A binder to this site on 6-carboxy-5,6,7,8-tetrahydropterin synthase from Cyanobacteriota faces a chemically mixed surface. Histidines, charged side chains and exposed backbone groups lie beside a leucine and neighboring tyrosines, so covering the nonpolar patches means accommodating polar groups that would otherwise bond to water.

Target sequence: MWIIYKEFSFEAAHQLPHHEGKCRRLHGHSFRGRVYVASDRLKTTGSETGMVMDFSVLKAHLDPLVKNHLDHYYLNDSLGLESPTSEAIAAWIFAKLEEAGVPGLHSVEVLETCTSAARYFSPRLSPLL

Starting minibinder, 94 residues: RNYAFSAEERAELSDVGHAAYDLIMAVYKHRTPRTFRGAAEIFLRGARDNDGEDARLFREVGETFLRFARGEAGFEQAMDEAMRSLNEYIAATQ

Folding the sequences together gives this model.
């Protein structure tokens, strides 16, 4: 089994209205994330021969989400989420990539700090990482 | 005119300053009266939820963007004033 990932980043504002601290108020950070794709097989034909998937294919799915919904947005509105925690953002990105039909979609990870992350796993796949 | 902060400047932003920067850059990126009005509403709501310098920043930028959305200011004037408010906030909260 192989697993690949594509890293991405964005700057965004959000509020977590149920939080008892400063996160209840409007605030912003730099976010980083990874999209993981897994496969038991490598491609055997075409330009992707020997790959799970060309990284440019992952990039092509991620870039519109980042540009149109994440980067420099107020995530509560742009994602339609009452409380866009790292967990909720990861699940949202996963759902959008799943709707787009990304084959072998395994998990999405969102890092809110350099040492903290949330990862949402496919309900169809085992969390092997 | 380049309004974007360097990586060093972004790293020094407070959480509130970062939110203001992100929404100002969203307005710069999209450049429509609808975008300005939407951002103004978010800023003015933020002003009501805060106090002190945080509330002042959100109110000043929100009011600036509202004037542009009403046709009472030009795009560059609105951006210059918003960035001035942000820079004054940074200086006041260092």
């Amino acid at each position: 089994m192989w697993i690949i990932y594509k890293e991405f980043s964005f700057e965004a504002a959000h509020q977590l209205p149920h939080h008892e601290g400063k996160c209840r108020r409007l605030h912003g950070h730099s976010f980083r994330g990874r999209v993981y794709v897994a496969s038991d097989r490598l491609k055997t034909t075409g330009s992707e021969t020997g790959m799970v998937m060309d990284f440019s294919v992952l990039k092509a799915h991620l870039d519109p989400l980042v540009k149109n919904h994440l980067d420099h947005y107020y995530l509560n509105d742009s994602l339609g989420l009452e409380s866009p925690t790292s967990e909720a953002i990861a699940a949202w990105i996963f759902a959008k990539l799943e709707e787009a039909g990304v084959p072998g979609l395994h998990s999405v990870e969102v890092l809110e700090t350099c040492t903290s992350a949330a990862r949402y796993f496919s309900p169809r796949l085992s969390p092997l990482l | 005119r380049n309004y974007a902060f360097s990586a060093e400047e972004r790293a020094e932003l407070s959480d509130v300053g970062h939110a203001a920067y992100d929404l100002i850059m969203a307005v710069y990126k999209h450049r429509t009266p609808r975008t300005f009005r939407g951002a103004a509403e978010i800023f003015l709501r933020g002003a009501r939820d805060n106090d002190g310098e945080d509330a002042r920043l959100f109110r000043e930028v929100g009011e600036t963007f509202l004037r542009f959305a009403r046709g009472e200011a030009g795009f560059e004037q609105a951006m210059d004033e918003a960035m001035r408010s942000l820079n004054e906030y940074i200086a006041a909260t260092q």

All structures and binding outcomes described here were predicted computationally, and none was measured.

The starting design engaged the target mainly through helix 2, from D15 to H30, while I42 in helix 3 and F58 in helix 4 met target L26. Each mutant was built on the baseline, the best design at that point, and compared with it. Mutations always refer to the binder, and target residues are labeled as such.

## Mutant 1: A26L

A26L, in helix 2, ranked worse than the starting design and was dropped. The alanine had only grazed target H72, and with leucine the binder could not be placed reliably on the target. A larger side chain may have been hard to accommodate in this background, although the contacts did not establish a cause.

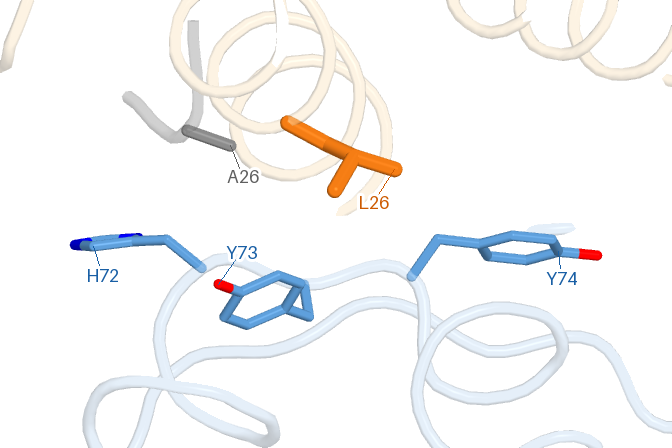
A26L near target H72, Y73 and Y74, with the old side chain in gray, the new one in orange and target residues in blue. The close-ups each come from a single predicted structure, whose polar contacts are dashed; a bond that most other predictions lack is treated as absent in the text.

## Mutant 2: D15E/A26L

The helix 2 pair D15E/A26L was expected to reduce affinity and was not kept. Binder D15 had formed a salt bridge with target K22, touched target H27 and shared a backbone hydrogen bond with target G28. Glutamate carries the same charge on a longer arm, but the mutant's binding mode was uncertain. Because A26L had ranked worse alone, D15E could not be blamed.

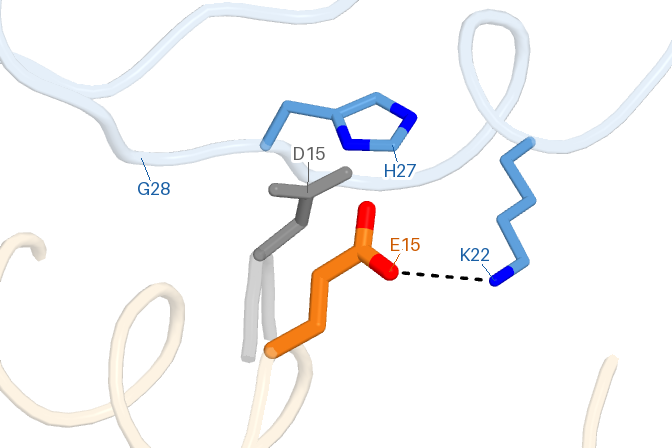
D15E with target K22, H27 and G28.

## Mutant 3: M25G

M25G was predicted to be harmless but no improvement, leaving the baseline unchanged. This helix 2 methionine had rested against target H72, which glycine hardly reached. Binder D22 now bonded to that histidine through a backbone group, and binder L23 gained contact with target A13. Either the methionine contributed little or these adjustments made up for it.

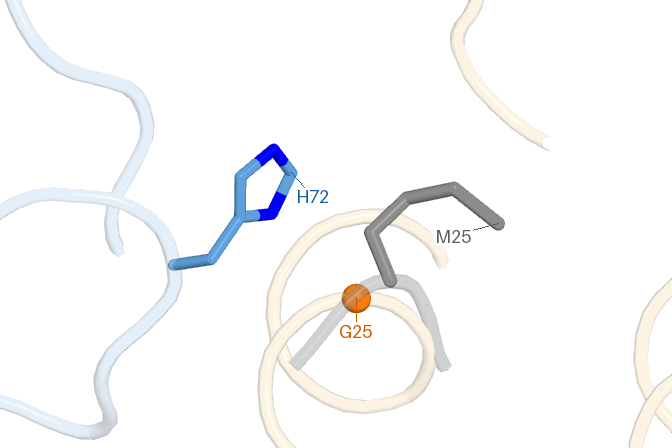
M25G beside target H72.

## Mutant 4: H18R

The H18R mutant was expected to be a weaker binder, so histidine stayed. From helix 2, H18 had hydrogen-bonded to target E11 and lain against target G28 and H29. Arginine could in principle pair with the glutamate, yet no dependable arrangement emerged. The compact ring probably suited this stretch of strand better than a long, flexible cation.

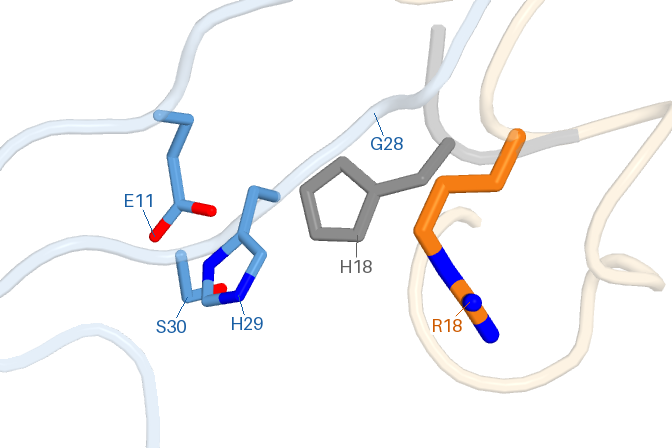
H18R with target E11, G28, H29 and S30.

## Mutant 5: H30F/R45E

H30F/R45E was predicted to destabilize the complex and was set aside. H30 in helix 2 had touched and hydrogen-bonded to target Y73, whereas R45 in helix 3 had only skimmed target Q15 and Y74. Phenylalanine cannot make that bond, and glutamate reverses the arginine's charge. Either change could have mattered, and the mutant's placement was too uncertain to distinguish them.

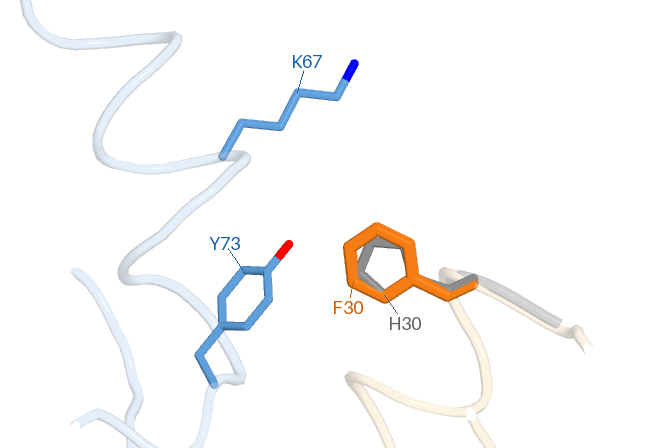
H30F, laid onto the earlier design's pose, near target K67 and Y73.

## Mutant 6: N50Y

N50Y ranked far better and became the baseline. The asparagine, in the loop after helix 3, had scarcely reached target R25. Tyrosine lay against that arginine and hydrogen-bonded to the backbone of target L26, while neighboring binder D49 also gained contact with target R25. An aromatic ring offers arginine a broad surface, and this, together with the new bond, plausibly anchored the binder's loop to the target's.

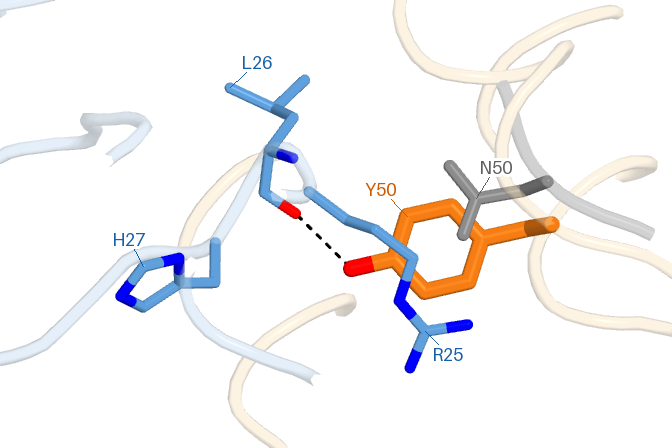
N50Y with target R25, L26 and H27.

## Mutant 7: A19N

On the new baseline, A19N was predicted to be very harmful and was rejected. The methyl group of A19, in helix 2, had nestled against target L26 and H27. With asparagine, the model found no well-defined complex. The amide was probably too large for this spot and may have lacked hydrogen-bonding partners there.

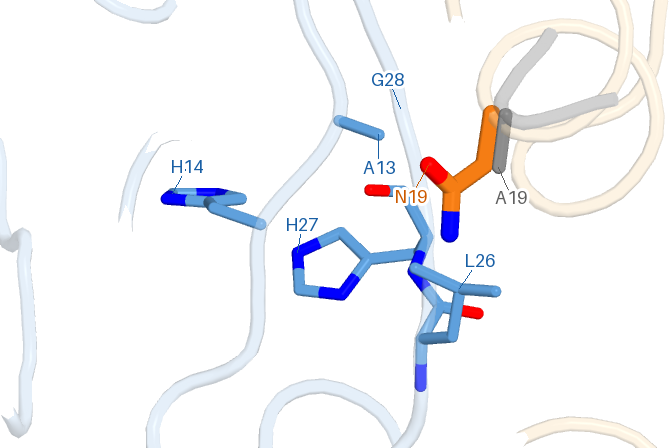
A19N, superimposed on the earlier design's pose, among target A13, H14, L26, H27 and G28.

## Mutant 8: D22Y

A reduction in affinity was expected for D22Y, which was not retained. Midway along helix 2, D22 had hydrogen-bonded to target H72 and the backbone of target A12, despite sitting near the like charge of target E11. Tyrosine touched all of these, plus target G28 and H29, but made neither bond. Binder H18 also lost its bond to target E11, and binder Y21 its contact with target H72. Wider coverage apparently did not repay the lost polar interactions.

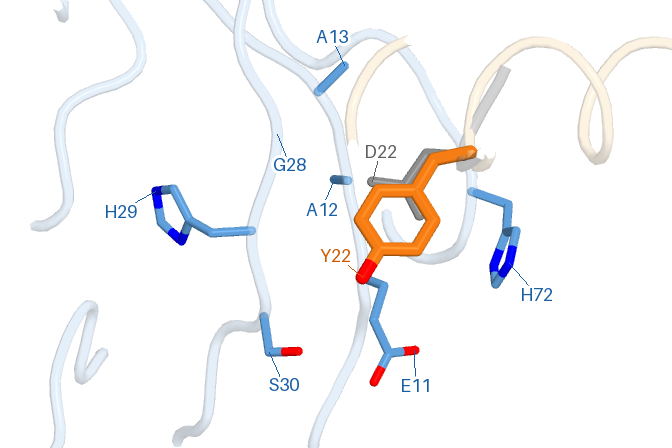
D22Y amid target E11, A12, G28, H29 and H72.

## Mutant 9: Y50W/F58I

Y50W/F58I ranked far worse, and the baseline stood. Loop residue Y50 had engaged target R25 and the backbone of target L26, a leucine that F58 also touched from helix 4. The mutant had no trustworthy docked position. Tryptophan is bulkier than tyrosine and lacks its hydroxyl, while isoleucine has less reach than phenylalanine, so either could have disturbed this shared patch.

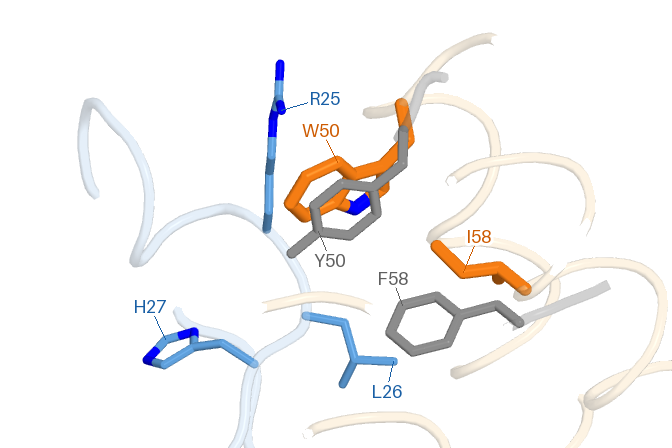
Y50W/F58I with target R25, L26 and H27.

## Mutant 10: A19M

A19M was expected to give a much weaker binder and was discarded. Alanine's close fit against target L26 and H27 gave way to an unresolved binding mode. Since nonpolar methionine fared as poorly as polar asparagine, size was the likelier constraint at this point on helix 2.

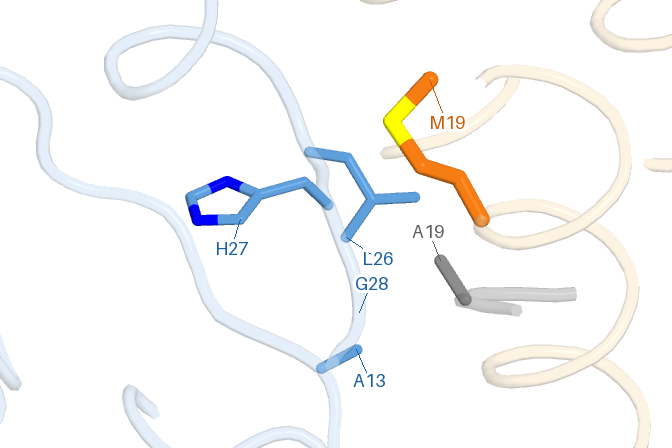
A19M among target A13, L26, H27 and G28.

## Mutant 11: A26H/F58I

Strong destabilization of the complex was predicted for A26H/F58I, and neither mutation was kept. In the baseline, binder A26 sat against target H72 and binder F58 against target L26. The mutant could not be positioned with confidence. Histidine may have crowded helix 2, or isoleucine may have loosened the helix 4 contact, but neither was tested alone.

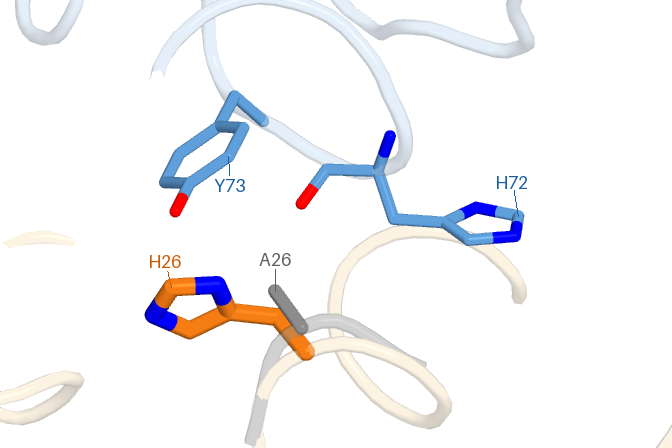
A26H, laid onto the earlier design's pose, beside target H72 and Y73.

## Mutant 12: Y50D/F58K

Y50D/F58K was predicted to be severely harmful and was dropped. Charged groups replaced the aromatic rings that had met target R25 and L26, and no credible interface remained in the model. Aspartate might have attracted the arginine, but it offers little surface, and lysine is a poor partner for leucine. Their individual effects could not be separated.

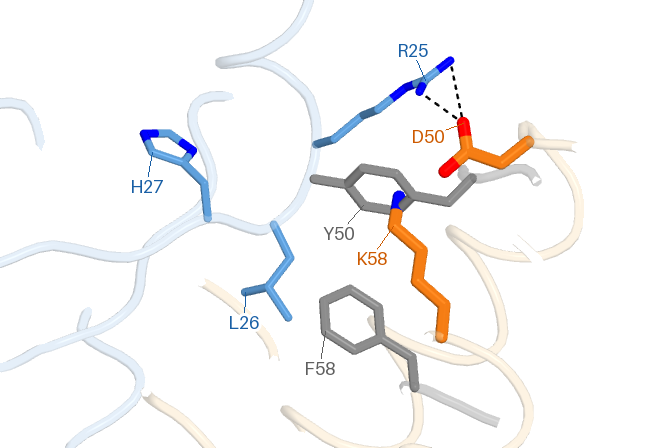
Y50D/F58K with target R25, L26 and H27.

## Mutant 13: G38R

G38R was expected to enhance affinity greatly and joined N50Y in the baseline. Glycine at this helix 3 position had made no consistent target contact, whereas arginine reached target D77 and formed a salt bridge. Binder K29 and H30 gained contact with target Y73, and binder H18 with target E11, although K29 lost its bond to the backbone of target K67. The new charge pair was the likeliest cause, and replacing glycine may also have steadied the helix.

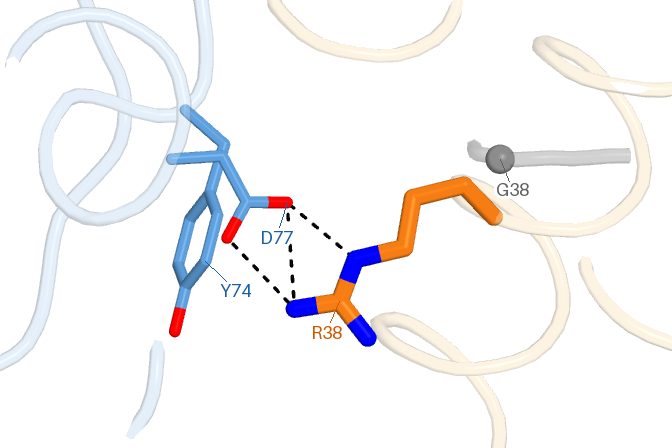
G38R with target Y74 and D77.

## Mutant 14: K29I

Against this baseline, K29I ranked far worse, so lysine was retained. Near the end of helix 2, K29 had hydrogen-bonded to the backbone of target D71 and lain along target Y73. Isoleucine touched target H72 instead, and binder H18 picked up contacts with target H29 and S30. The position seemed to need lysine's reach and terminal hydrogen-bond donor, both absent from isoleucine.

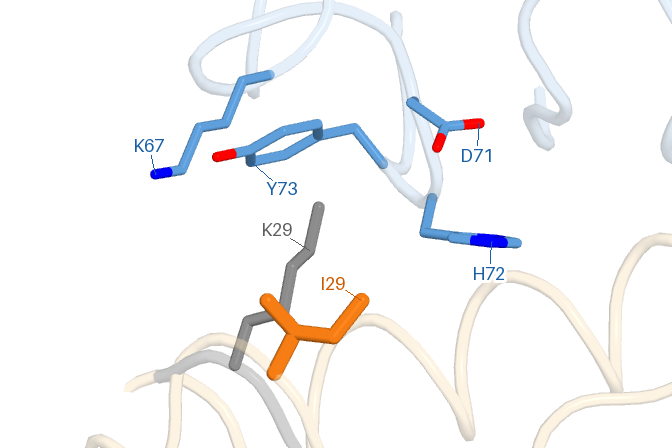
K29I near target K67, D71, H72 and Y73.

## Mutant 15: D22H

D22H was predicted to destabilize the complex markedly and was rejected. Histidine preserved the contacts with target E11, A12 and H72, including the hydrogen bond to the last, and removed the like-charge pairing. However, the bond to the backbone of target A12 disappeared, as it had with tyrosine. That shared loss suggested that a small acceptor directed at the backbone mattered more than relief of the repulsion.

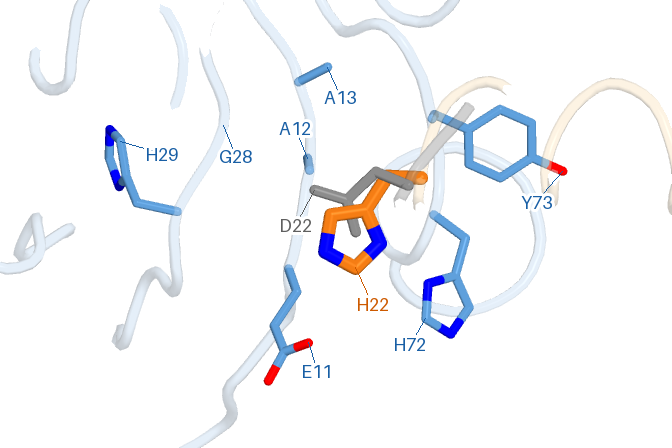
D22H amid target E11, A12, A13 and H72.

## Mutant 16: D15S

D15S left the ranking about the same and was not adopted. In this model of the baseline, D15 in helix 2 engaged the target only through a backbone-to-backbone hydrogen bond with target G28. Serine preserved it, as is reasonable for a bond that involves no side-chain atoms.

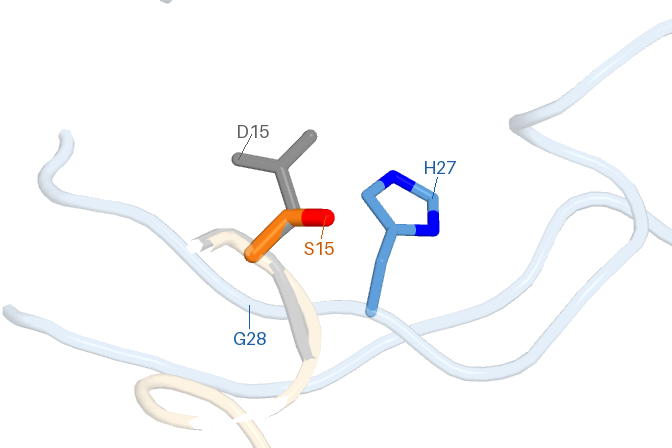
D15S beside target H27 and G28.

## Mutant 17: A26L/F43L

The A26L/F43L mutant was expected to be a stronger binder and became the baseline. Where binder A26 had brushed target H72, the new leucine settled against the ring of target Y73. In helix 3, F43 had lacked a stable target contact, and its replacement just reached target L26. Binder D22 was no longer close to the charge of target E11, while binder L23 lost contact with target Y74.

A26L had ranked worse in the starting design, so its effect probably depended on context, whether F43L or the added contacts of Y50 and R38. Neither mutation could be credited alone.

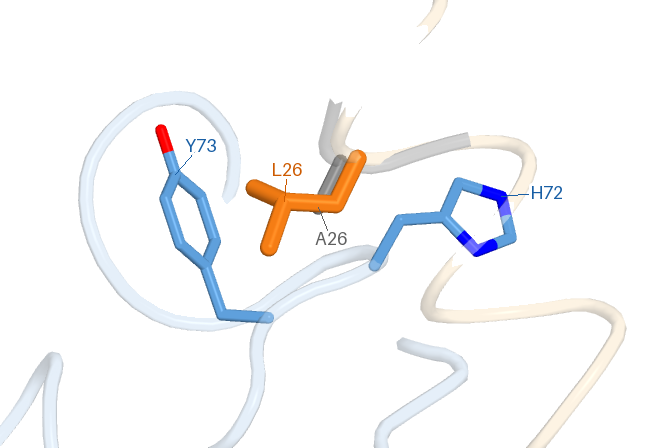
A26L with target H72 and Y73.

## Mutant 18: D15H

D15H was predicted to be neutral, and aspartate stayed. In this baseline, binder D15 formed a salt bridge with target K22 as well as the backbone bond with target G28. Histidine kept only the latter. Together with the serine result, this suggested that the salt bridge, which came and went between models, added little.

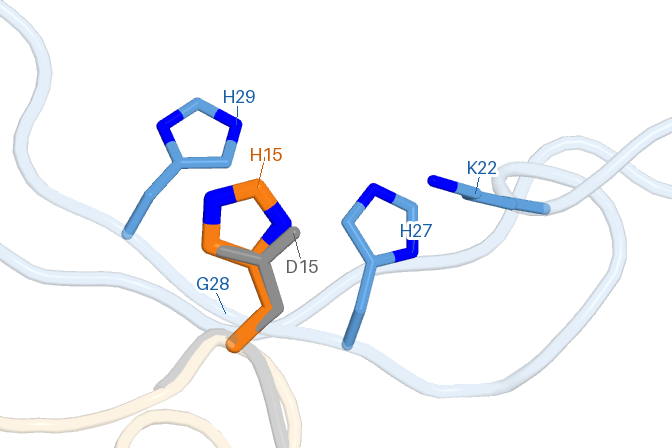
D15H with target K22, H27, G28 and H29.

## Mutant 19: M25T

No appreciable change in affinity was expected from M25T, which was not carried forward. Threonine maintained methionine's contact with target H72. Nearby, binder D22 gained a bond to the backbone of target A13 but again approached the charge of target E11, and binder H18 touched that glutamate without hydrogen-bonding to it. As with glycine, this helix 2 position appeared tolerant of a smaller residue.

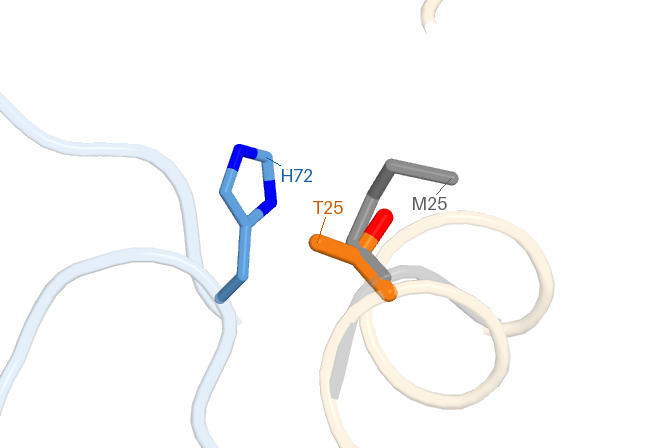
M25T beside target H72.

## The final design and what the predictions favored

The best design overall carried A26L/G38R/F43L/N50Y. It ranked far better than the start, and its interface was predicted with confidence.

Final sequence: RNYAFSAEERAELSDVGHAAYDLIMLVYKHRTPRTFRRAAEILLRGARDYDGEDARLFREVGETFLRFARGEAGFEQAMDEAMRSLNEYIAATQ

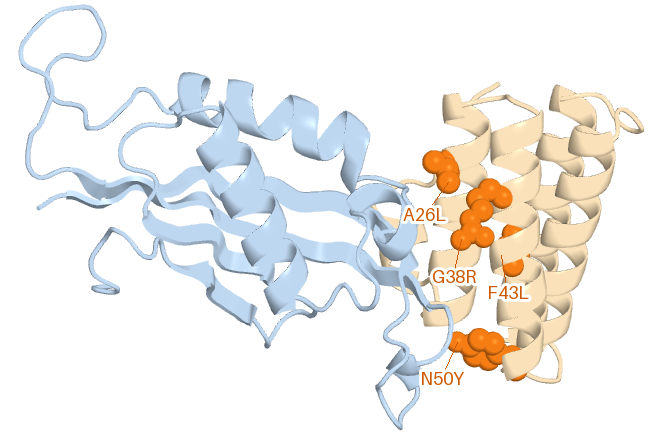
The whole final complex, with the target in pale blue, the binder in pale orange and side chains that differ from the start as orange spheres.

The predictions favored a closely fitted helix 2 supported by outlying anchors. The largest gains came from a tyrosine at binder position 50, against target R25 and bonded to the backbone of target L26, and an arginine at position 38, paired with target D77. Binder I42 and F58 gave target L26 nonpolar cover. The final model also showed salt bridges from binder R10 to target E11 and binder D49 to target R24, neither probed by mutation.

Along helix 2, the preferred residues were a compact, hydrogen-bonding histidine at 18, a small alanine at 19, an aspartate at 22 to engage the target backbone, and a long lysine donor at 29. Leucine at 26 was favored only alongside F43L in the better-anchored background. Position 15 tolerated serine or histidine, and position 25 glycine or threonine.

The predictions argued against enlarging binder A19, placing rings at 22, or introducing arginine at 18 or isoleucine at 29. Replacing binder H30, Y50 or F58 was also disfavored, although that evidence came only from double mutants.